Researcher: The surface this antibody Fv covers is a stretch of helix and neighbouring loops on a cysteine methyltransferase from Candidatus Jorgensenbacteria, possibly one domain of it. Numbering runs sequentially along each chain.

Target: MKKKLSFKEKVWTAAKFIPPGKVSTYKEISRIINQPQAFRAVGQALNKNKNLYPPKFSGKILAGEKIPCHRVIRSSGFIGGYVKGQREKIRILKKEGVQIKNCRIDLKRFCFIFGSKNIRRFGKLK

Starting design: VH: EVQLVESGGGLVQPGGSLRLSCVASGFDISNFAMNWVRQAPGKGLEWLSYISSLGGYTYYADSVKGRFTISRDNAKNSMYLQMNSLRAEDTAVYYCVRFGGPNDGPPVNPKELSWGQGTLVTVSS VL: DIVMTQSPLSLPVTPGEPASISCRSSQSLVIFGINLLDWYLQKPGQSPQLLIYLGSNRLSGVPDRFSGSGSGTDFTLKISRVEAEDVGVYYCMQWIDGYTFGQGTRLEIK

This is the structural model for those sequences.
Amino acid sequence: MKKKLSFKEKVWTAAKFIPPGKVSTYKEISRIINQPQAFRAVGQALNKNKNLYPPKFSGKILAGEKIPCHRVIRSSGFIGGYVKGQREKIRILKKEGVQIKNCRIDLKRFCFIFGSKNIRRFGKLK
Amino acid sequence: EVQLVESGGGLVQPGGSLRLSCVASGFDISNFAMNWVRQAPGKGLEWLSYISSLGGYTYYADSVKGRFTISRDNAKNSMYLQMNSLRAEDTAVYYCVRFGGPNDGPPVNPKELSWGQGTLVTVSS
Amino acid sequence: DIVMTQSPLSLPVTPGEPASISCRSSQSLVIFGINLLDWYLQKPGQSPQLLIYLGSNRLSGVPDRFSGSGSGTDFTLKISRVEAEDVGVYYCMQWIDGYTFGQGTRLEIK
């Protein structure tokens, strides 16, 4: 019997797919987990994860011990919060090769696109 | 350059034990889950075991569960496979493998994906 | 347990002609629109090497003649024009629940 994922577990699982050197947004995570209005709650699930580790949950793909919460930022390009503070978030992202200027990231260059073909892309003309 | 180097293979009698080592270089193993995979001569690939980045989660294929133990020492950038109660069907090349990117995520750089060259274990009377 | 089934198991090909390898899973490999299915090539005498990840993404340095497609339970690896260096055994691997390889497809030159 397949275990149903909680809201936090969905958020953490989606975040695990963001590779180093790329970012996503709270809004994109909320969209990909099928809760498009919940982007503030996504931020809460990520920014208040004091251990940076999920509790153990179902499925081997979900067994990882580190959640890259630092790779999720605001859709405006602003860095946003982090459990160890914004300065540490910036330090880690820079170590991963993300360029940051005035606490802002160019989403056209650094945004990770979920899925293979039908996910809305960041950085389209506004 | 990312490298994984296995050692500790050799000839062992049935019922015996052997400990394989895997030393990583070019990356910090503590950020990655690690795996063991084997290939019997002339046969396909068989996944054996998984260990999470900090060692909190381990998984085993049914064929080795209870006989093999995966472990890691992140300070030494190393992973191990303790093999007990060895059988003839355990004869294989054993590979140390990193399947995913950091945090068990998708790979994004070929230099971050690695199979070792393998170490041969022969279980024979 | 997820069963991964490849076909054909043996694939003799004339150089310059296309090749197609099928991989079928007993369960869907999709989570959040992402296919957790990779393709490996093991050339003779070598360790396996990743070709395609997440169903369709070619690893850097893999020639354009390799392509992956499919979703859910059915996946295909295609080689548009087979070259002598493509000889080896091709494996699909799922990683949505543990790791499981297909049986392998041995590609040989006729």

Modeller: All structures and outcomes here come from prediction, with no experimental confirmation. Each variant is compared with the baseline, the best design so far.

Researcher: Light-chain Ile31 rests against target Phe17. Is the I31Q variant a poorer binder than the baseline?

Modeller: Yes, it is predicted to be far poorer, with no reliable placement on the target. A polar amide probably makes a bad neighbour for the aromatic ring.

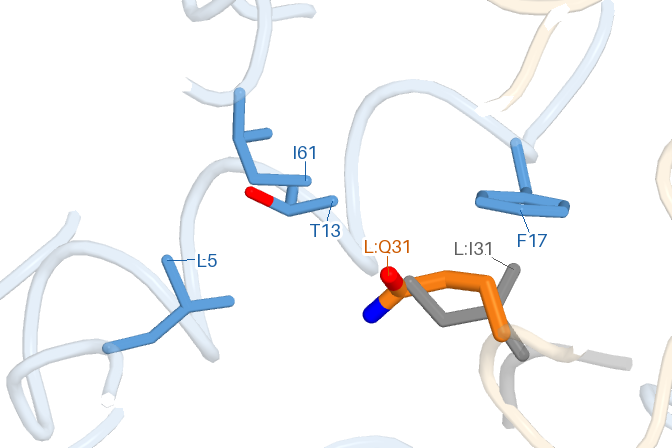
Light-chain I31Q near target Thr13, Phe17 and Ile61, with the old side chain gray, the new one orange and target residues blue. These views use one predicted model apiece and draw its polar contacts as dashes; a bond that most other predictions lack is treated as absent in the text.

Researcher: Heavy-chain Ser53 grazes target Glu65, and light-chain Gly98 grazes target Lys60. Is the S53T/G98D version a better binder?

Modeller: No, it is modelled as poorer, and its pose is uncertain. Both substitutions add bulk at the margins, but such faint original contacts do not explain the loss.

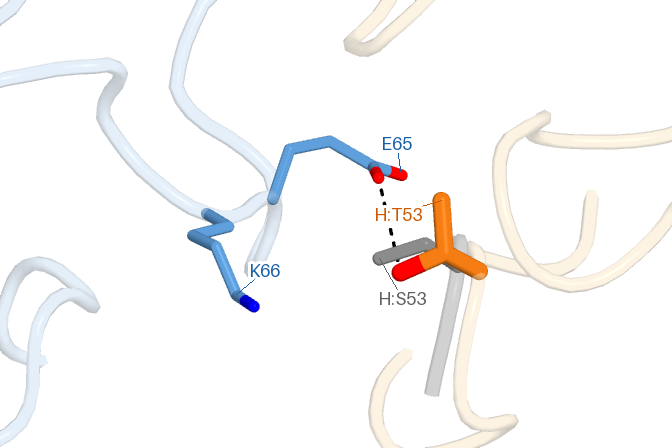
Heavy-chain S53T beside target Glu65 and Lys66.

Researcher: Heavy-chain Ser52 hydrogen-bonds to target Glu65, while light-chain Phe32 lies against target Lys10, Thr13, Ala14 and Ile33. Does S52L/F32S outperform the baseline?

Modeller: No, its computed binding is much weaker, without a dependable pose. Leucine cannot supply the hydroxyl's hydrogen bond, and serine cannot cover the ring's footprint. Either could be responsible.

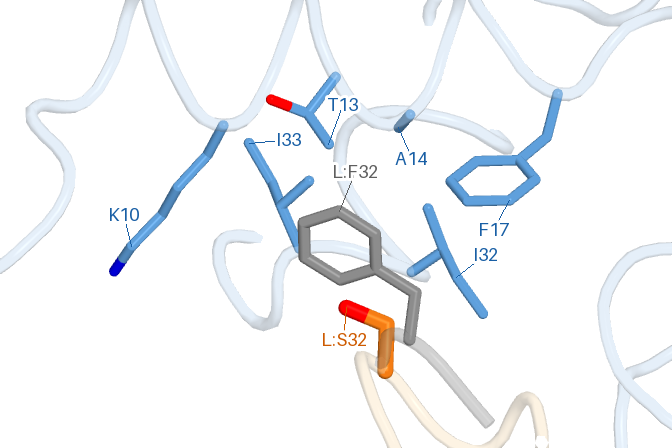
Light-chain F32S, laid onto the earlier pose, with target Lys10, Thr13, Ala14 and Ile33.

Researcher: Light-chain F32D alone replaces that same ring, near target Lys10. Is it a poorer binder?

Modeller: Yes, far poorer in the prediction, and no clear pose emerges. Despite the lysine, this site is largely nonpolar, so aspartate likely gives up packing and pays to shed its water.

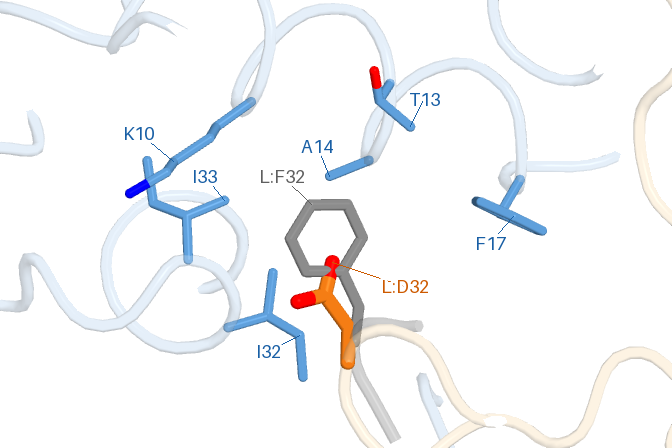
Light-chain F32D, laid onto the earlier pose, with target Lys10, Ala14, Ile32 and Ile33.

Researcher: Heavy-chain Pro106 contacts target Phe17. Is heavy-chain P106G with light-chain F32Y, at that same helix site, a better binder?

Modeller: No, it is expected to bind much less well, and its placement is unresolved. Glycine may loosen the CDR-H3 loop, or tyrosine's hydroxyl may fit badly; the pair cannot tell us which.

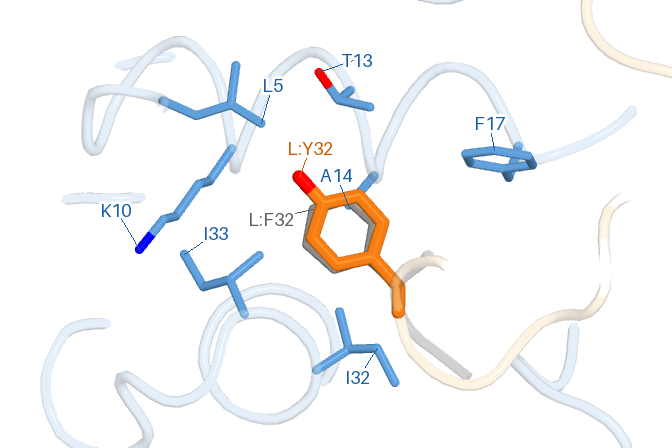
Light-chain F32Y, laid onto the earlier pose, with target Leu5, Lys10, Ala14 and Ile33.

Researcher: Light-chain Ile34 also leans on target Phe17. Does I34V outperform the baseline?

Modeller: No, it is predicted to underperform, with no trustworthy pose. Valine is one carbon smaller, which suggests that reach matters here as well as hydrophobicity.

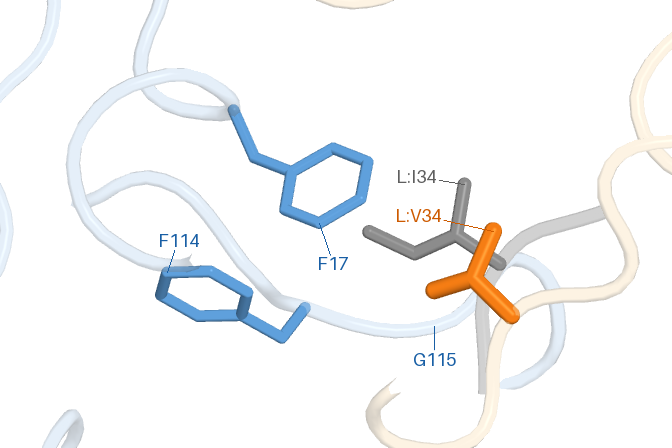
Light-chain I34V near target Phe17, Phe114 and Gly115.

Researcher: Heavy-chain Gly56 hydrogen-bonds to target Glu65 through its backbone. Is G56R a poorer binder?

Modeller: No, it is modelled as better and becomes the baseline. Arg56 keeps the backbone bond and packs against target Tyr53 and Glu65. The pose shifts, and heavy-chain Tyr57 leaves target Ala63. The added packing may explain the gain, perhaps helped by positive charge near the glutamate, although no salt bridge appears.

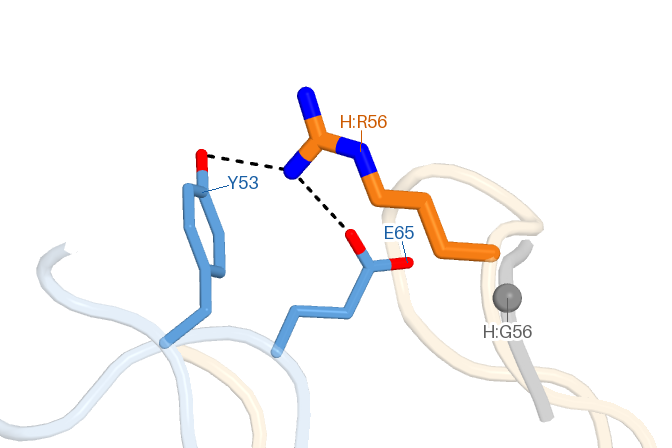
Heavy-chain G56R beside target Tyr53 and Glu65.

Researcher: Heavy-chain Val108 sits against target Pro19. Is the V108S version a better binder?

Modeller: No, they are on par in the prediction, so the baseline stays. Ser108 only brushes target Pro19 and Phe122, and heavy-chain Tyr59 trades target Lys60 for Gly59. The valine's contact seems to contribute little.

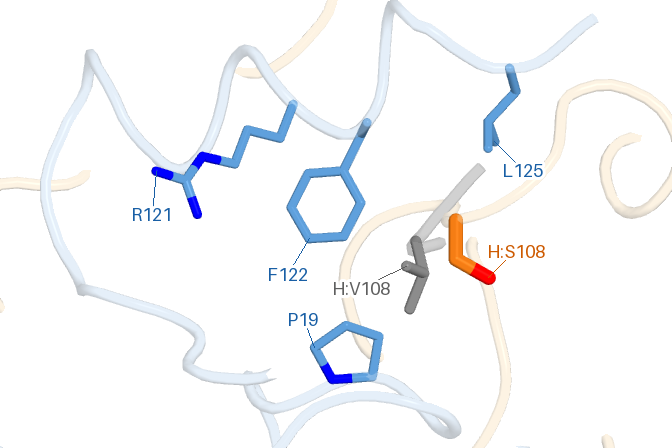
Heavy-chain V108S near target Pro19 and Phe122.

Researcher: In this baseline, heavy-chain Asn103 hydrogen-bonds to target Arg71, and heavy-chain Val108 still meets Pro19. Does N103Y/V108Q outperform it?

Modeller: No, they are computed to perform alike, and neither substitution is kept. Tyr103 gives up the bond for packing against target Lys66, Pro68 and His70, while Gln108 reaches target Pro19, Pro20 and Phe122. Heavy-chain Tyr57 gains a bond to the backbone of target Pro55. Gains and losses may cancel, or these positions may simply be tolerant.

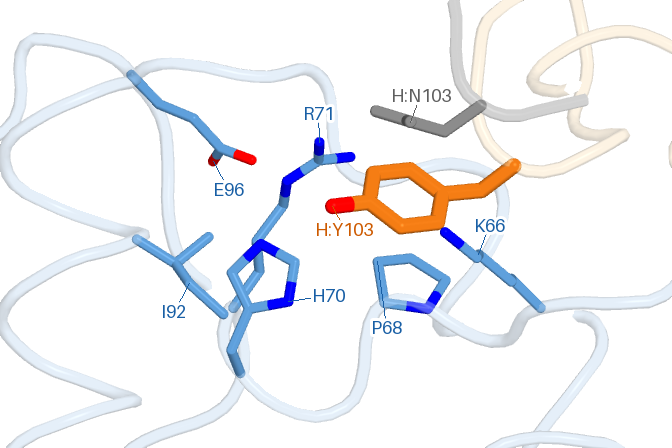
Heavy-chain N103Y with target Lys66, Pro68, His70 and Arg71.

Researcher: Heavy-chain Ser52 bonds to target Glu65. Heavy-chain Tyr57 bonds to the backbone of target Pro54 and lies against Gly64 and Glu65. Is S52H/Y57M a poorer binder?

Modeller: Yes, predicted binding falls sharply, and no pose is convincing. Histidine may crowd the serine's space, and methionine has neither tyrosine's ring nor its hydroxyl. Both variants replacing Ser52 fare badly, but neither isolates it.

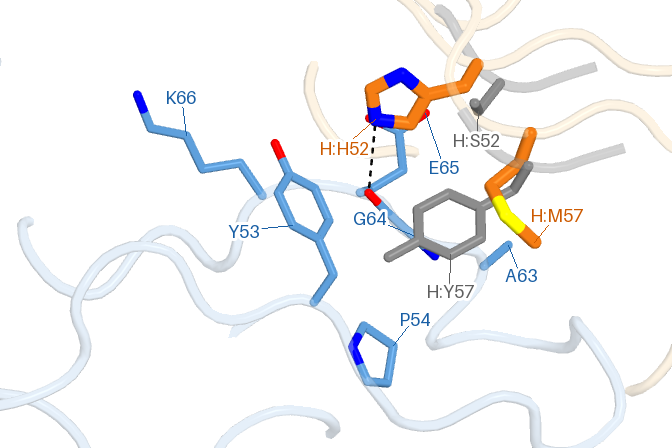
Heavy-chain S52H/Y57M with target Pro54, Gly64 and Glu65.

Researcher: Heavy-chain Gly55 makes a backbone hydrogen bond to target Glu65, and light-chain Leu36 contacts target Phe17. Is the G55H/L36I version a better binder?

Modeller: No, it is expected to be poorer. His55 retains the bond, and Ile36 touches both target Phe17 and Ile61, so the contacts do not account for the loss. Strain from replacing a loop glycine is one possibility.

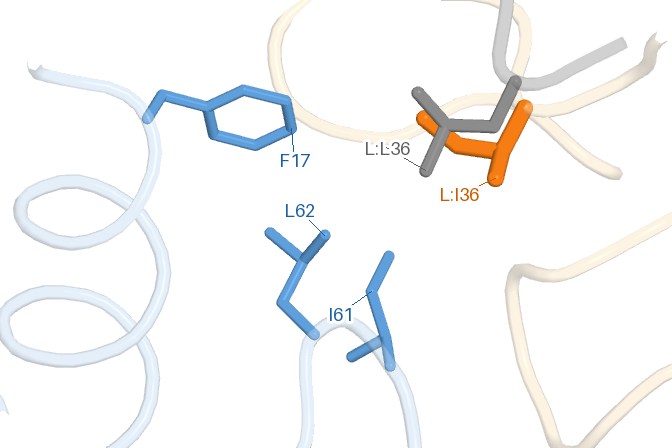
Light-chain L36I near target Phe17, Ile61 and Leu62.

Researcher: Heavy-chain Asp104 touches target Gly64 and makes backbone-mediated bonds with Lys16 and Glu65, its charge close to the glutamate's. Light-chain Ile31 contacts target Phe17. Does D104K/I31L outperform the baseline?

Modeller: Yes, it outperforms in the prediction, and both substitutions carry forward. Lys104 only skims target Pro19 and Pro20, and Leu31 lightly meets target Thr13, Phe17 and Ile61. The pose shifts, bringing heavy-chain Tyr50 onto target Leu62 and Ala63, and heavy-chain Tyr57 back onto Ala63. Relief of charge repulsion is plausible, and leucine stays nonpolar, unlike the earlier glutamine, but neither substitution can be credited alone.

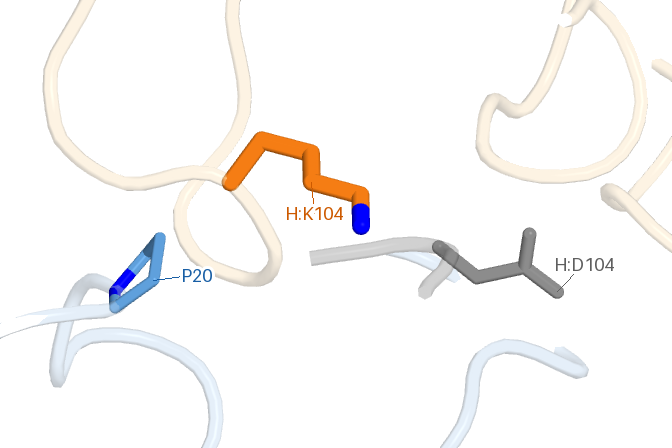
Heavy-chain D104K near target Pro20, with the old binder laid onto the new pose.

Researcher: Heavy-chain Tyr50 now covers target Leu62 and Ala63 and bonds to the Ala63 backbone. Is Y50D a poorer binder?

Modeller: Yes, it is modelled as far poorer. Asp50 makes no lasting contact, and the pose moves. Heavy-chain Ala33 loses target Glu65 and heavy-chain Pro102 loses target Phe17, though heavy-chain Tyr57 and Tyr59 pick up target Pro55 and Lys56, respectively. Aspartate is probably too short and polar for this spot, and it puts negative charge near Glu65.

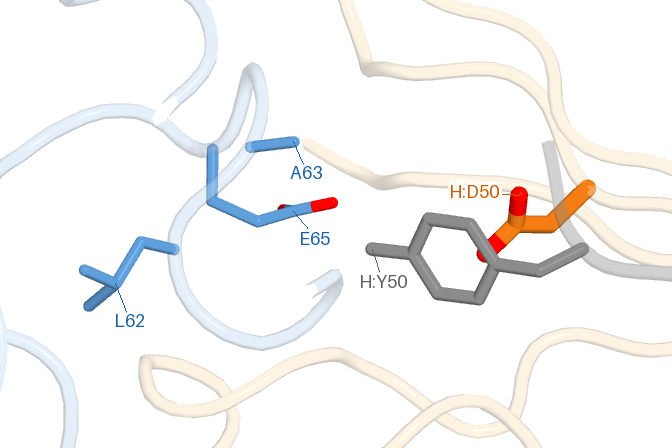
Heavy-chain Y50D with target Leu62, Ala63 and Glu65.

Researcher: Heavy-chain Gly101 makes only glancing contact with target Leu62. Is the G101A version a better binder?

Modeller: Yes, it is predicted to be better and becomes the baseline. Ala101 packs against target Leu62, and heavy-chain Tyr57 gains target Lys56 and Phe57. Heavy-chain Tyr50 lets go of Leu62, and heavy-chain Pro106 of target Pro19. The methyl group likely fills a small gap and may steady the loop.

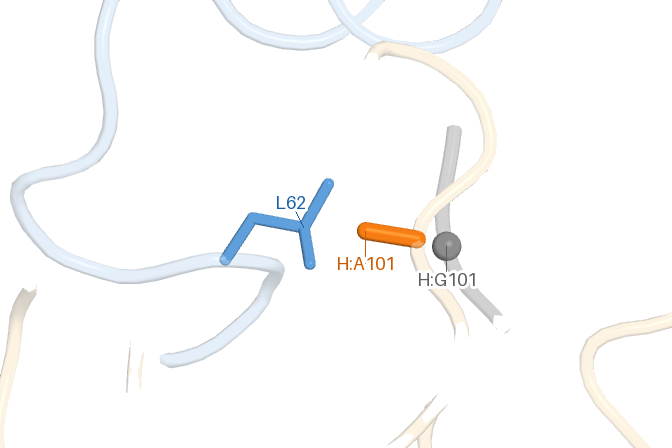
Heavy-chain G101A beside target Leu62.

Researcher: Heavy-chain Ala33 lies against target Glu65, while light-chain Ser28 has no consistent contact. Does A33N/S28W outperform the baseline?

Modeller: No, it is computed to underperform. Trp28 stays clear of the target, while Asn33 bonds to target Glu65 and the Ala63 backbone. Heavy-chain Asn103 also gains a bond to Glu65, but heavy-chain Ser53 loses its bonds there, and heavy-chain Ser52 leaves target Gly64. The new bonds may displace a better arrangement, though the tryptophan cannot be ruled out.

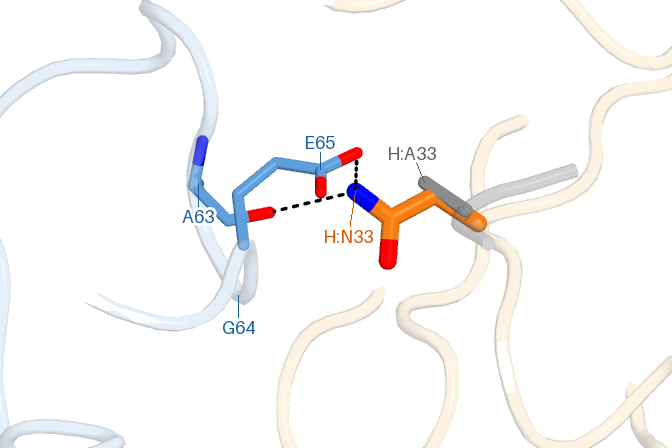
Heavy-chain A33N with target Ala63, Gly64 and Glu65.

Researcher: Which design is best overall?

Modeller: The one carrying heavy-chain G56R/G101A/D104K and light-chain I31L. It is predicted to bind far better than the start, with a confidently modelled interface.

Final design: VH: EVQLVESGGGLVQPGGSLRLSCVASGFDISNFAMNWVRQAPGKGLEWLSYISSLGRYTYYADSVKGRFTISRDNAKNSMYLQMNSLRAEDTAVYYCVRFGAPNKGPPVNPKELSWGQGTLVTVSS VL: DIVMTQSPLSLPVTPGEPASISCRSSQSLVLFGINLLDWYLQKPGQSPQLLIYLGSNRLSGVPDRFSGSGSGTDFTLKISRVEAEDVGVYYCMQWIDGYTFGQGTRLEIK

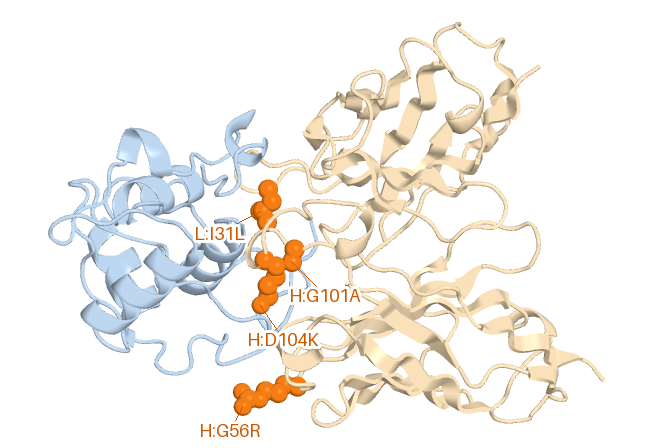
The final complex, with the target pale blue, the binder pale orange and side chains that differ from the start as orange spheres.

Researcher: What does this target want from a binder?

Modeller: The predictions favor nonpolar cover around target Phe17 and its helix: phenylalanine at light-chain 32, isoleucine at 34, leucine at 36 and an aliphatic residue at 31. Polar replacements at 31 or 32, or shortening 34, are disfavored.

Along the target loop from Lys56 to Glu65, they favor tyrosine at heavy-chain 50 and probably 57, alanine at 101 against Leu62, and keeping the small heavy-chain residues Ala33, Ser52, Ser53 and Gly55, though these were only changed in pairs. Arginine is favored at heavy-chain 56, even though Arg56 is not among the final design's main contacts. Heavy-chain 108 appears permissive. Avoid acidic side chains near target Glu65, as heavy-chain 50 and possibly 104 suggest, and do not assume that an extra hydrogen bond improves predicted binding when it displaces others.